The target is an OmpA/MotB family protein from Sphingomonadales.

Target sequence: MLALREGAAKIARIRQLVEQRMAADRRLQRLMRQVRMVETSDGVQIDLVDDADFSMFALGTTILTDEARALLGLIGARIAQDRGRLAVRGHTDALPYRPGARVNNWSLSAGRAEATRQALLSEGVAAARFRRIEGVAETEPLIGGDPADPRNRRISILLAD

Starting minibinder: RRYDFLNEEVELGLDFEGPIILEFDDDGNPVRAIFYADDRAVVVEFDEDGNASPSEEDAADVR

The predicted pose of the binder on its target:
């Protein structure tokens, strides 16, 4: 299918730009371990995935960490050169929402998706590129066997055609 | 404009129990926000001037 061929070319161009910049910056090499890219029928999905040693956001907030800002700078520079529409989805792990707090994982994931959109705007991605942002809380885990796994916290960016 | 979903939840007084969605037009302006609570949804439409018009609907009717 022509759409799948275009998706593979997009992934290759993203990897090429990232590899050129990683050769110039050793800390960015470590950050790219947090990036997963996959072709879908709707375009290229770019996942920025937490783990035990990396977090996109400060605990319980929508505030991007310095490392997350650096990663979004790298990815965002390439996304800005593309013309496709964008959708951003926020995901949390399934750790219990604290009793009495006015924040829940639905709001947290949506706020994190919006904070990601704002960071991409600041990297030069045109506002007209964004079609939608969405917070889905813990309902779409990456690690299905362990709902509390930190790798379930992630931001998913769909680069559509 | 940034939308603070945490502040929106507090102002609306809802406990959201489903996806929160913000949609944009071809110029990048917000046009619709959708908040779910049980079998209900609050749909907020934004006009060309940015004025918000909330309404409440059955969640099944919004998807």
């Amino acid at each position: 299918m022509l759409a799948l061929r275009e998706g593979a070319a997009k992934i290759a161009r993203i990897r090429q730009l990232v590899e050129q910049r990683m050769a110039a910056d050793r800390r960015l090499q470590r950050l790219m371990r947090q990036v997963r890219m996959v072709e879908t029928s709707d375009g290229v999905q770019i996942d920025l995935v937490d783990d035990a040693d990396f977090s996109m956001f400060a605990l319980g907030t929508t505030i991007l960490t310095d490392e997350a800002r650096a990663l979004l700078g790298l990815i965002g520079a390439r996304i800005a050169q593309d013309r496709g529409r964008l959708a951003v989805r926020g995901h949390t792990d399934a750790l219990p929402y604290r009793p009495g707090a006015r924040v829940n994982n639905w709001s947290l994931s949506a706020g994190r998706a919006e904070a990601t959109r704002q960071a991409l705007l600041s990297e030069g991605v045109a506002a007209a590129r964004f079609r939608r942002i969405e917070g889905v809380a813990e309902t779409e885990p990456l690690i299905g066997g362990d709902p509390a796994d930190p790798r379930n916290r992630r931001i998913s960016i769909l680069l559509a055609d | 404009r940034r939308y603070d979903f945490l502040n929106e939840e507090v102002e609306l007084g809802l406990d959201f129990e489903g996806p929160i969605i913000l949609e944009f037009d071809d110029d990048g302006n917000p046009v619709r926000a959708i908040f779910y609570a049980d079998d209900r949804a609050v749909v907020v439409e934004f006009d060309e001037d940015g004025n918000a018009s909330p309404s409440e609907e059955d969640a099944a009717d919004v998807r």

Every structure and binding outcome described here was predicted by computer, and none was measured.

## Round 1

The first binder mutations were E17→K/I21→L/E23→G. I21, in the binder's first strand, lay against the target's R132 and E134, while E17 grazed target W106 and E23 grazed target R131 and R132.

The variant was a far poorer predicted binder than the start, with no reliable pose. Glycine and leucine favor strands less than isoleucine does, so the changes may have loosened a strand that paired with the target's own.

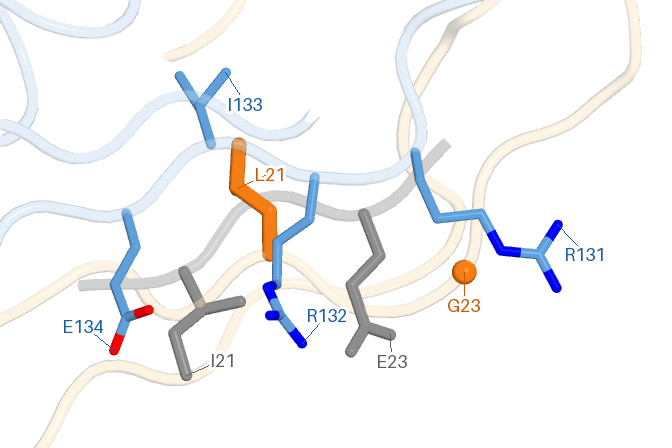
I21→L and E23→G near target R131 to E134, laid onto the earlier pose, with old side chains gray, new ones orange and target residues blue. Dashes in these pictures mark polar contacts in a single prediction; the text follows the consensus of the predictions, so the two can differ.

## Round 2

Next came F5→W/L6→A/F24→H. In the binder's opening loop, F5 touched target A110, G111, E114 and I133, and L6 touched V103 and S107. F24, on the first strand, nestled among target R117, F130, R131 and R132 and made a backbone hydrogen bond to R131.

Predicted affinity decreased sharply. W5 kept only target G111 and E114, and A6 just brushed G111. H24 hydrogen-bonded to R117 but lost the other contacts, suggesting that a polar ring filled this site poorly.

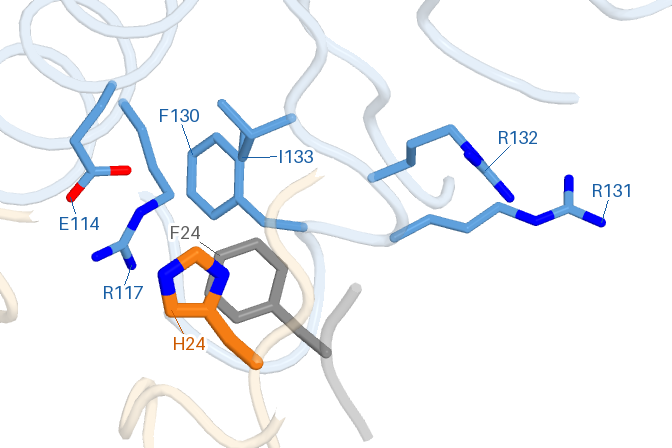
F24→H beside target R117 and F130 to I133.

## Round 3

F5→S/I20→A/F24→M changed F5 and F24 again, along with I20. This strand residue rested on the target helix at W106, S107 and A110, and its backbone paired with target G135.

The design ranked far lower, and the model could not place it confidently. Shrinking two hydrophobic side chains and replacing a ring with a flexible chain probably removed too much packing.

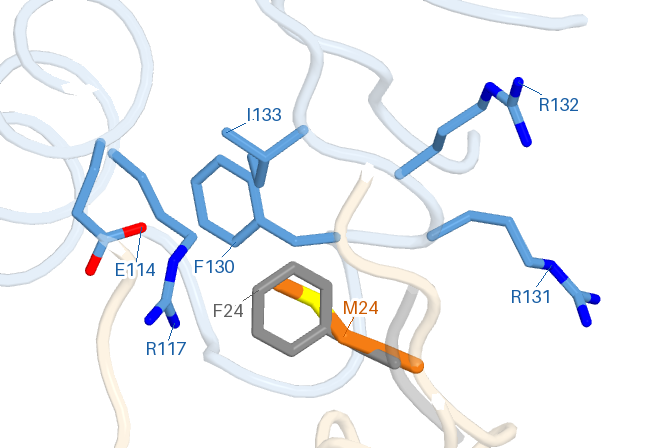
F24→M with target R117 and F130 to I133.

## Round 4

I21→V/L22→V/E23→D altered three consecutive strand residues. I21 contacted target R132 and E134, L22 packed and paired its backbone with I133, and E23 only skimmed R131 and R132.

This was a better predicted binder and became the best design so far. Both valines preserved the old contacts, and D23 formed a salt bridge with target R132. Valine's preference for strands and the shorter acid's placement may both have helped. The gain came although binder R32 now sat near the like-charged R132 and F5 left target A110 and G111.

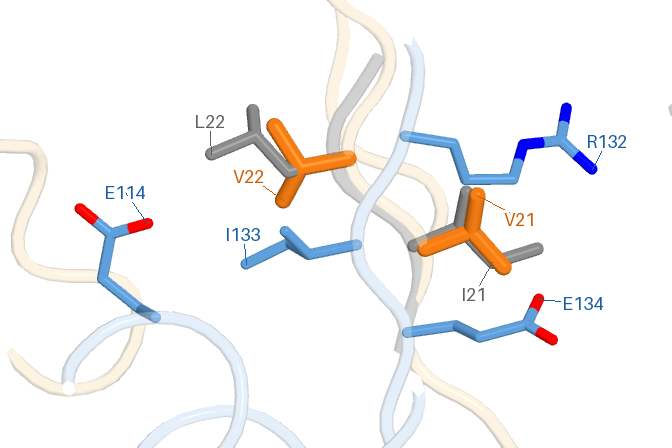
L22→V and I21→V along target R132, I133 and E134.

## Round 5

V10→I/G13→L/V42→T changed two loop residues and one in the third strand, none of which had a lasting contact with the target.

Predicted affinity was essentially unchanged, and the round 4 design stayed. I10 brushed target V103 and S107, while L13 and T42 made no stable contact, so the interface apparently gained little.

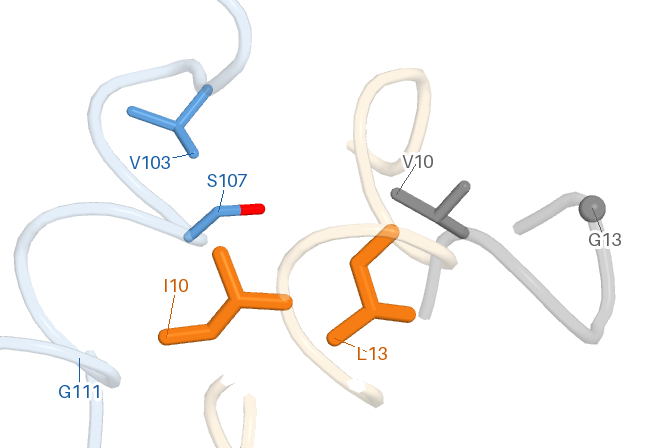
V10→I and G13→L near target V103, S107 and G111, with the old binder laid onto the new pose.

## Round 6

In R2→Y/F5→S/G18→R/V21→R, three of the positions lay in loops: R2 grazed target R117, F5 leaned on E114 and G18 grazed W106. Strand residue V21 covered target R132 and E134.

The variant was less likely to bind, by the model. Y2 and S5 made no lasting contacts, R18 skimmed target S107 and G111, and R21 kept its packing but brought positive charge close to R132. The pose shifted: binder Y36 met target W106, while P19 left W106 and I20 left A110. Repulsion and the lost packing were plausible causes.

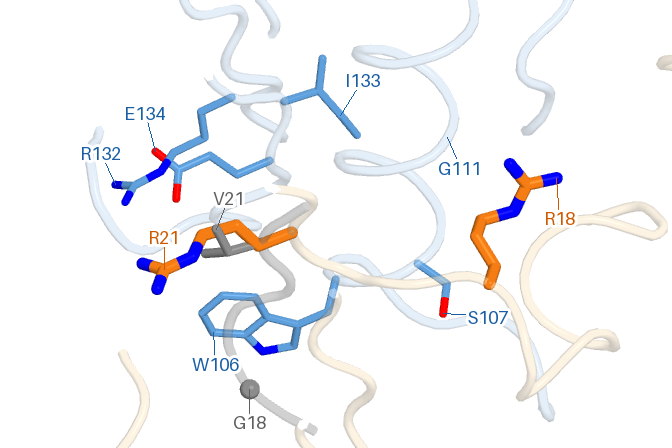
V21→R and G18→R with target W106, S107, G111, R132 and E134.

## Round 7

I20→T/V21→I/D23→E involved I20's contacts with target W106, S107 and A110, V21's with R132 and E134, and D23's salt bridge to R132.

Predicted affinity fell steeply. T20 retained the backbone bond to target G135 but packed only against A110, I21 touched only E134, and E23 lost the bridge. Since the starting design already had I21 and E23, suspicion fell mainly on threonine, which is branched like isoleucine but smaller and polar.

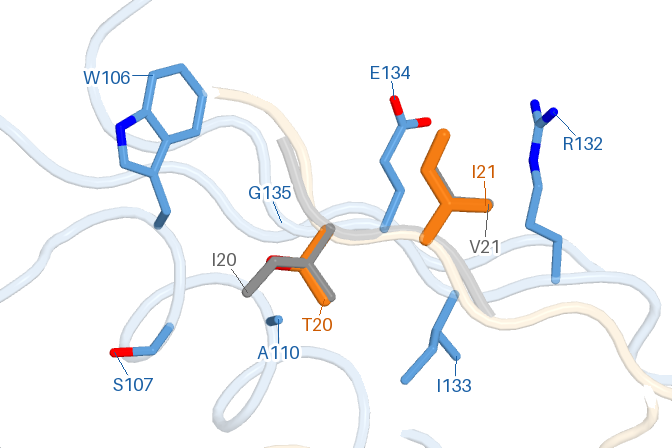
I20→T and V21→I among target W106, S107, A110 and R132 to G135.

## Round 8

The mutations were F5→L/F24→I/D27→P. F5 touched target E114, F24 now spanned R117 and F130 through I133, and loop residue D27 lightly met A127 and A128.

The set was expected to hurt badly. L5 lost its contact, and P27 just reached target A127. I24 kept the backbone bond and strand contacts but missed R117, perhaps because it lacked a flat ring to lay against the arginine.

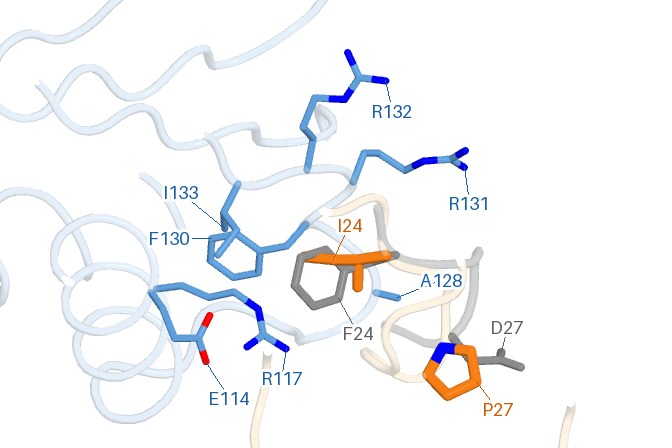
F24→I and D27→P near target R117, A128 and F130 to I133.

## Round 9

F16→R/P19→L/I20→Y/D26→W changed three residues around target W106, which F16 grazed and P19 and I20 pressed against. In the loop after the first strand, D26 formed a salt bridge with target R85.

The result was a much poorer predicted binder with no dependable pose. Tyrosine may have crowded the helix, and tryptophan could not replace D26's charge, but the four effects could not be separated.

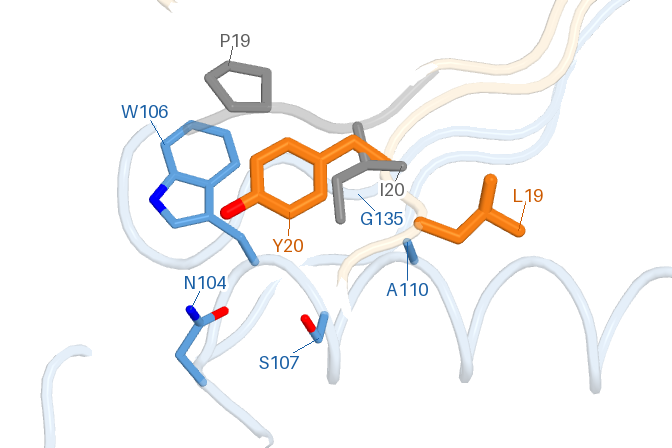
I20→Y and P19→L beside target N104, W106, S107, A110 and G135.

## Round 10

I20→W/D23→E/F24→L replaced the strand residues that faced target W106, S107 and A110, bridged to R132, and lay between R117 and the target strand, respectively.

This design ranked far below the best design so far. W20 kept the same partners, but E23 lost the bridge, L24 stopped packing against target R131 and R132, and binder V22 no longer packed against I133. Binder D26 gained a backbone bond to target A128. The strand probably fitted less snugly, even though both new hydrophobic residues still reached the target.

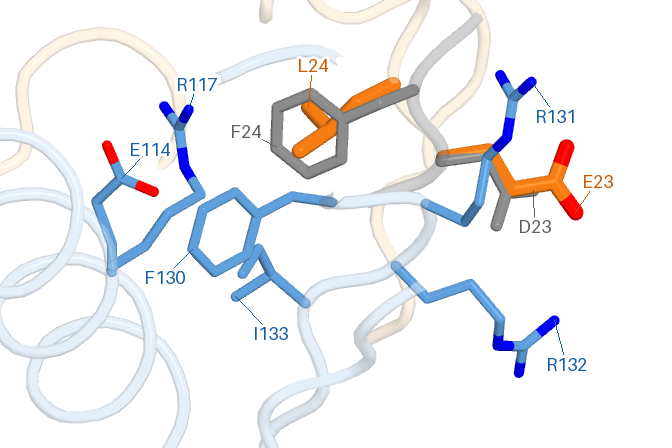
F24→L and D23→E with target R117 and F130 to I133.

## Round 11

Next was E9→V/F24→D/D26→L/R63→A. E9 had no stable contact, F24 occupied its site beside target R117 and F130, D26 paired with R85, and the terminal R63 had a backbone hydrogen bond with R132.

By the model, binding became far less likely. D24 held only target R131, L26 lost the salt bridge, and V9 and A63 made no lasting contact. New packing of binder F16 against target W106 and S107 did not compensate. Despite the surrounding arginines, position 24 seemed to need nonpolar surface more than negative charge.

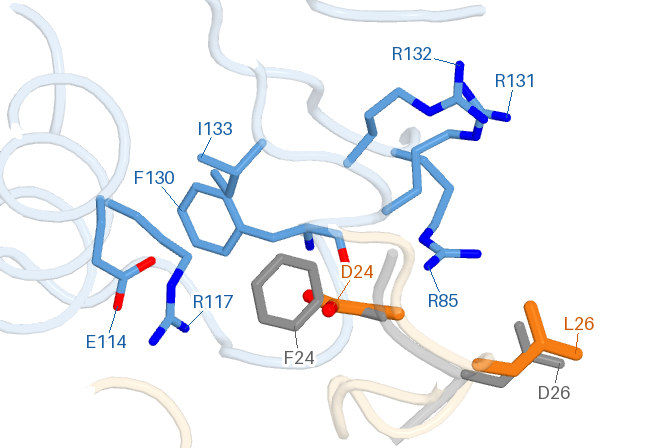
F24→D and D26→L near target R85, R117 and F130 to I133.

## Round 12

L6→V/N7→L/V10→I/F16→A all lay in the long opening loop. The first three positions had no stable target contact by this stage, and F16 only brushed target W106.

Predicted affinity increased, giving a new best design so far. V6, L7 and I10 all met target E114, and I10 also covered A110 and G111. A16 packed against W106 and made a backbone hydrogen bond with N104. Binder G13 and L14 added backbone bonds to target S107 and N104, respectively, and L14 reached R102. The loop appeared to have settled along the helix, though no single mutation could be credited.

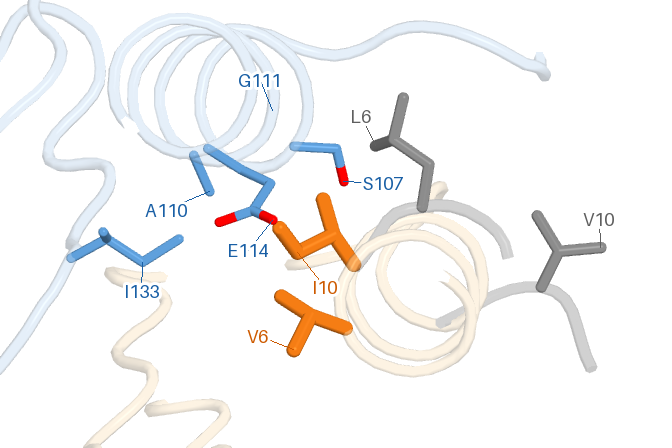
V10→I and L6→V against target S107, A110, G111 and E114, with the old binder laid onto the new pose.

## Round 13

I10→V/D15→E/E17→M stayed within that loop. I10 lay on target A110, G111 and E114, while D15 skimmed N104 and E17 skimmed W106.

The variant ranked about level, so the round 12 design was kept. V10 and E15 had no stable contacts, and M17 still grazed target W106. Binder V6 and L7 left target E114, and G13 lost its bond to S107. The contacts did not explain why these losses cost so little.

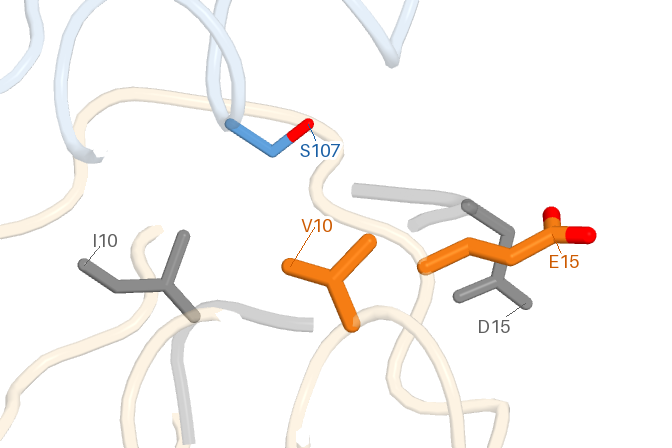
I10→V and D15→E with target S107, the old binder laid onto the new pose.

## Round 14

In G13→L/A37→D/D38→G, only G13 had a steady target contact, its backbone hydrogen bond to S107. A37 sat in the second strand and D38 in the following loop.

The combination was expected to help and was carried forward. L13 kept the bond, and D37 and G38 stayed clear of the target. Binder E11 gained packing against target T62 and a backbone bond to S107, while V6 and I10 left E114. Leucine may have restrained the loop, or glycine eased a turn. G13→L had been part of the neutral set in round 5, so any benefit from it probably depended on its surroundings.

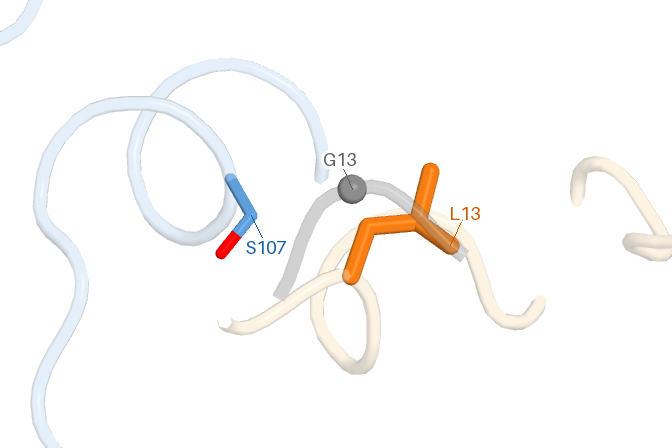
G13→L beside target S107.

## Round 15

L7→Q/E11→R/D23→E/D58→P followed. L7 touched target E114, E11 held T62 and S107, and D23 bridged to R132. D58, in the fourth strand, had no stable contact.

The variant was a poorer predicted binder. Q7 hydrogen-bonded to the backbone of target G111, and binder V6 and I10 gained helix contacts. However, R11 barely reached its partners, L13 lost its bond to target S107, and E23 again failed to bridge. These losses probably outweighed the gains, and P58 may also have disturbed its strand.

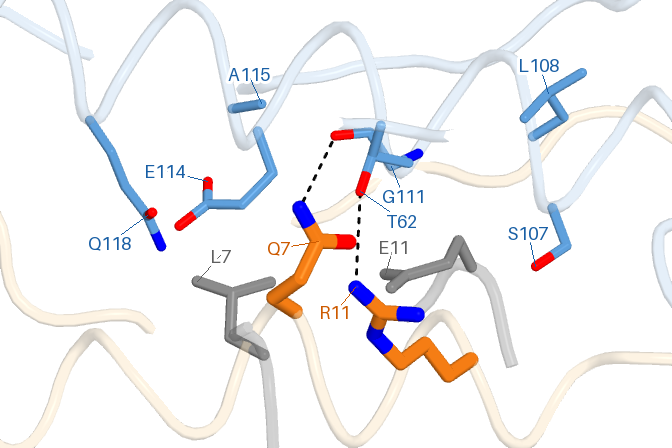
L7→Q and E11→R near target T62, S107, G111 and E114.

## Round 16

The next set was L14→K/E17→P/A33→L. L14 lay against target R102 and made a backbone bond with N104, E17 grazed W106, and A33, in the second strand, had no lasting contact.

Predicted affinity decreased. K14 only brushed target N104 and S107, and binder E11 lost both its contacts, although Y3 reached target L121 and A127. P17 still grazed W106, and L33 stayed clear. A positive lysine may have been unwelcome beside R102, or proline may have constrained the loop unfavorably.

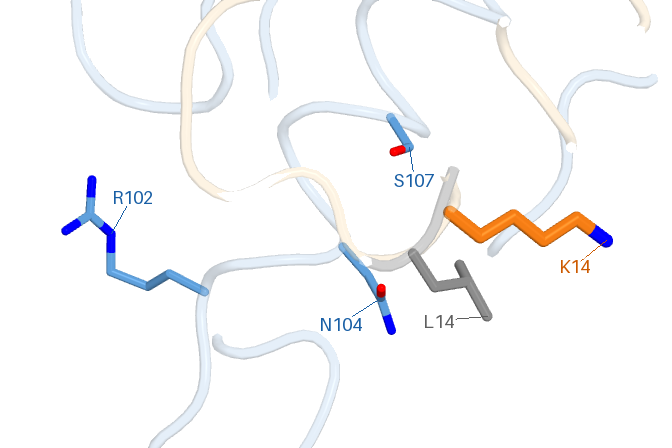
L14→K with target R102, N104 and S107.

## Round 17

I10→W/D23→K/F24→Y changed I10 on target A110, D23 opposite R132, and F24 between R117 and the target strand.

The design ranked much lower. W10 still met target A110, but K23 lost the salt bridge and binder E11 left T62 and S107. Y24 gained a hydrogen bond to target E114 but stopped packing against F130 and R131. Reversing the charge beside R132 probably hurt, and the hydroxyl may have drawn the ring out of place.

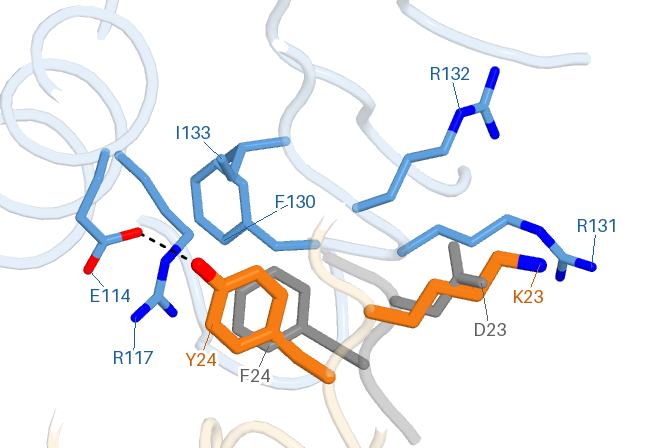
F24→Y and D23→K among target E114, R117 and F130 to I133.

## What the predictions favor

The best design overall came from round 14 and carried the mutations of rounds 4, 12 and 14. It was a far better predicted binder than the start, with a confidently modelled interface.

Final minibinder: RRYDFVLEEIELLLDAEGPIVVDFDDDGNPVRAIFYDGDRAVVVEFDEDGNASPSEEDAADVR

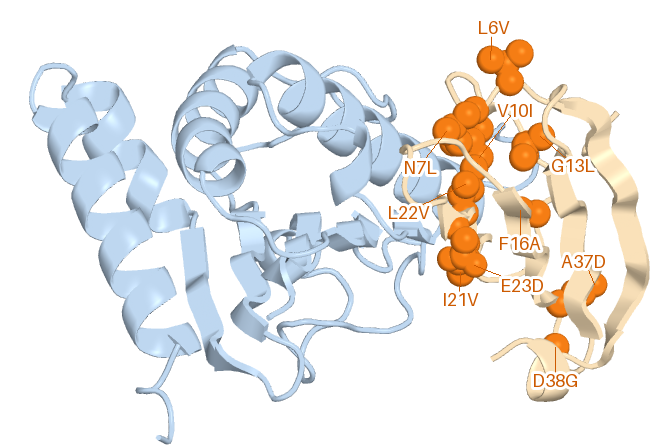
The final complex, with the target pale blue, the binder pale orange and side chains that differ from the start as orange spheres.

The predictions favored a binder strand that paired through positions 20, 22 and 24 with target G135, I133 and R131. Position 20 suited isoleucine, a branched hydrophobic side chain lying on target W106, S107 and A110, with P19 also against W106. Position 24 suited phenylalanine, whose ring spanned target R117 and F130 through I133. Every variant that replaced I20 or F24 ranked far lower, though each carried other mutations too.

Compact valines served at binder positions 21 and 22, and aspartates at 23 and 26 matched target R132 and R85. Glutamate at 23 never formed the salt bridge. In the opening loop, the model favored hydrophobic L7, I10 and L14 against target E114, A110 and R102, a small A16 against W106, and backbone bonds from E11, L13, L14 and A16 to target S107 or N104. This loop tolerated some change.

The predictions argued against shrinking, enlarging or adding polarity to the side chains at 20 and 24, removing the acids at 23 and 26, and placing new positive charges beside target R102 or R132.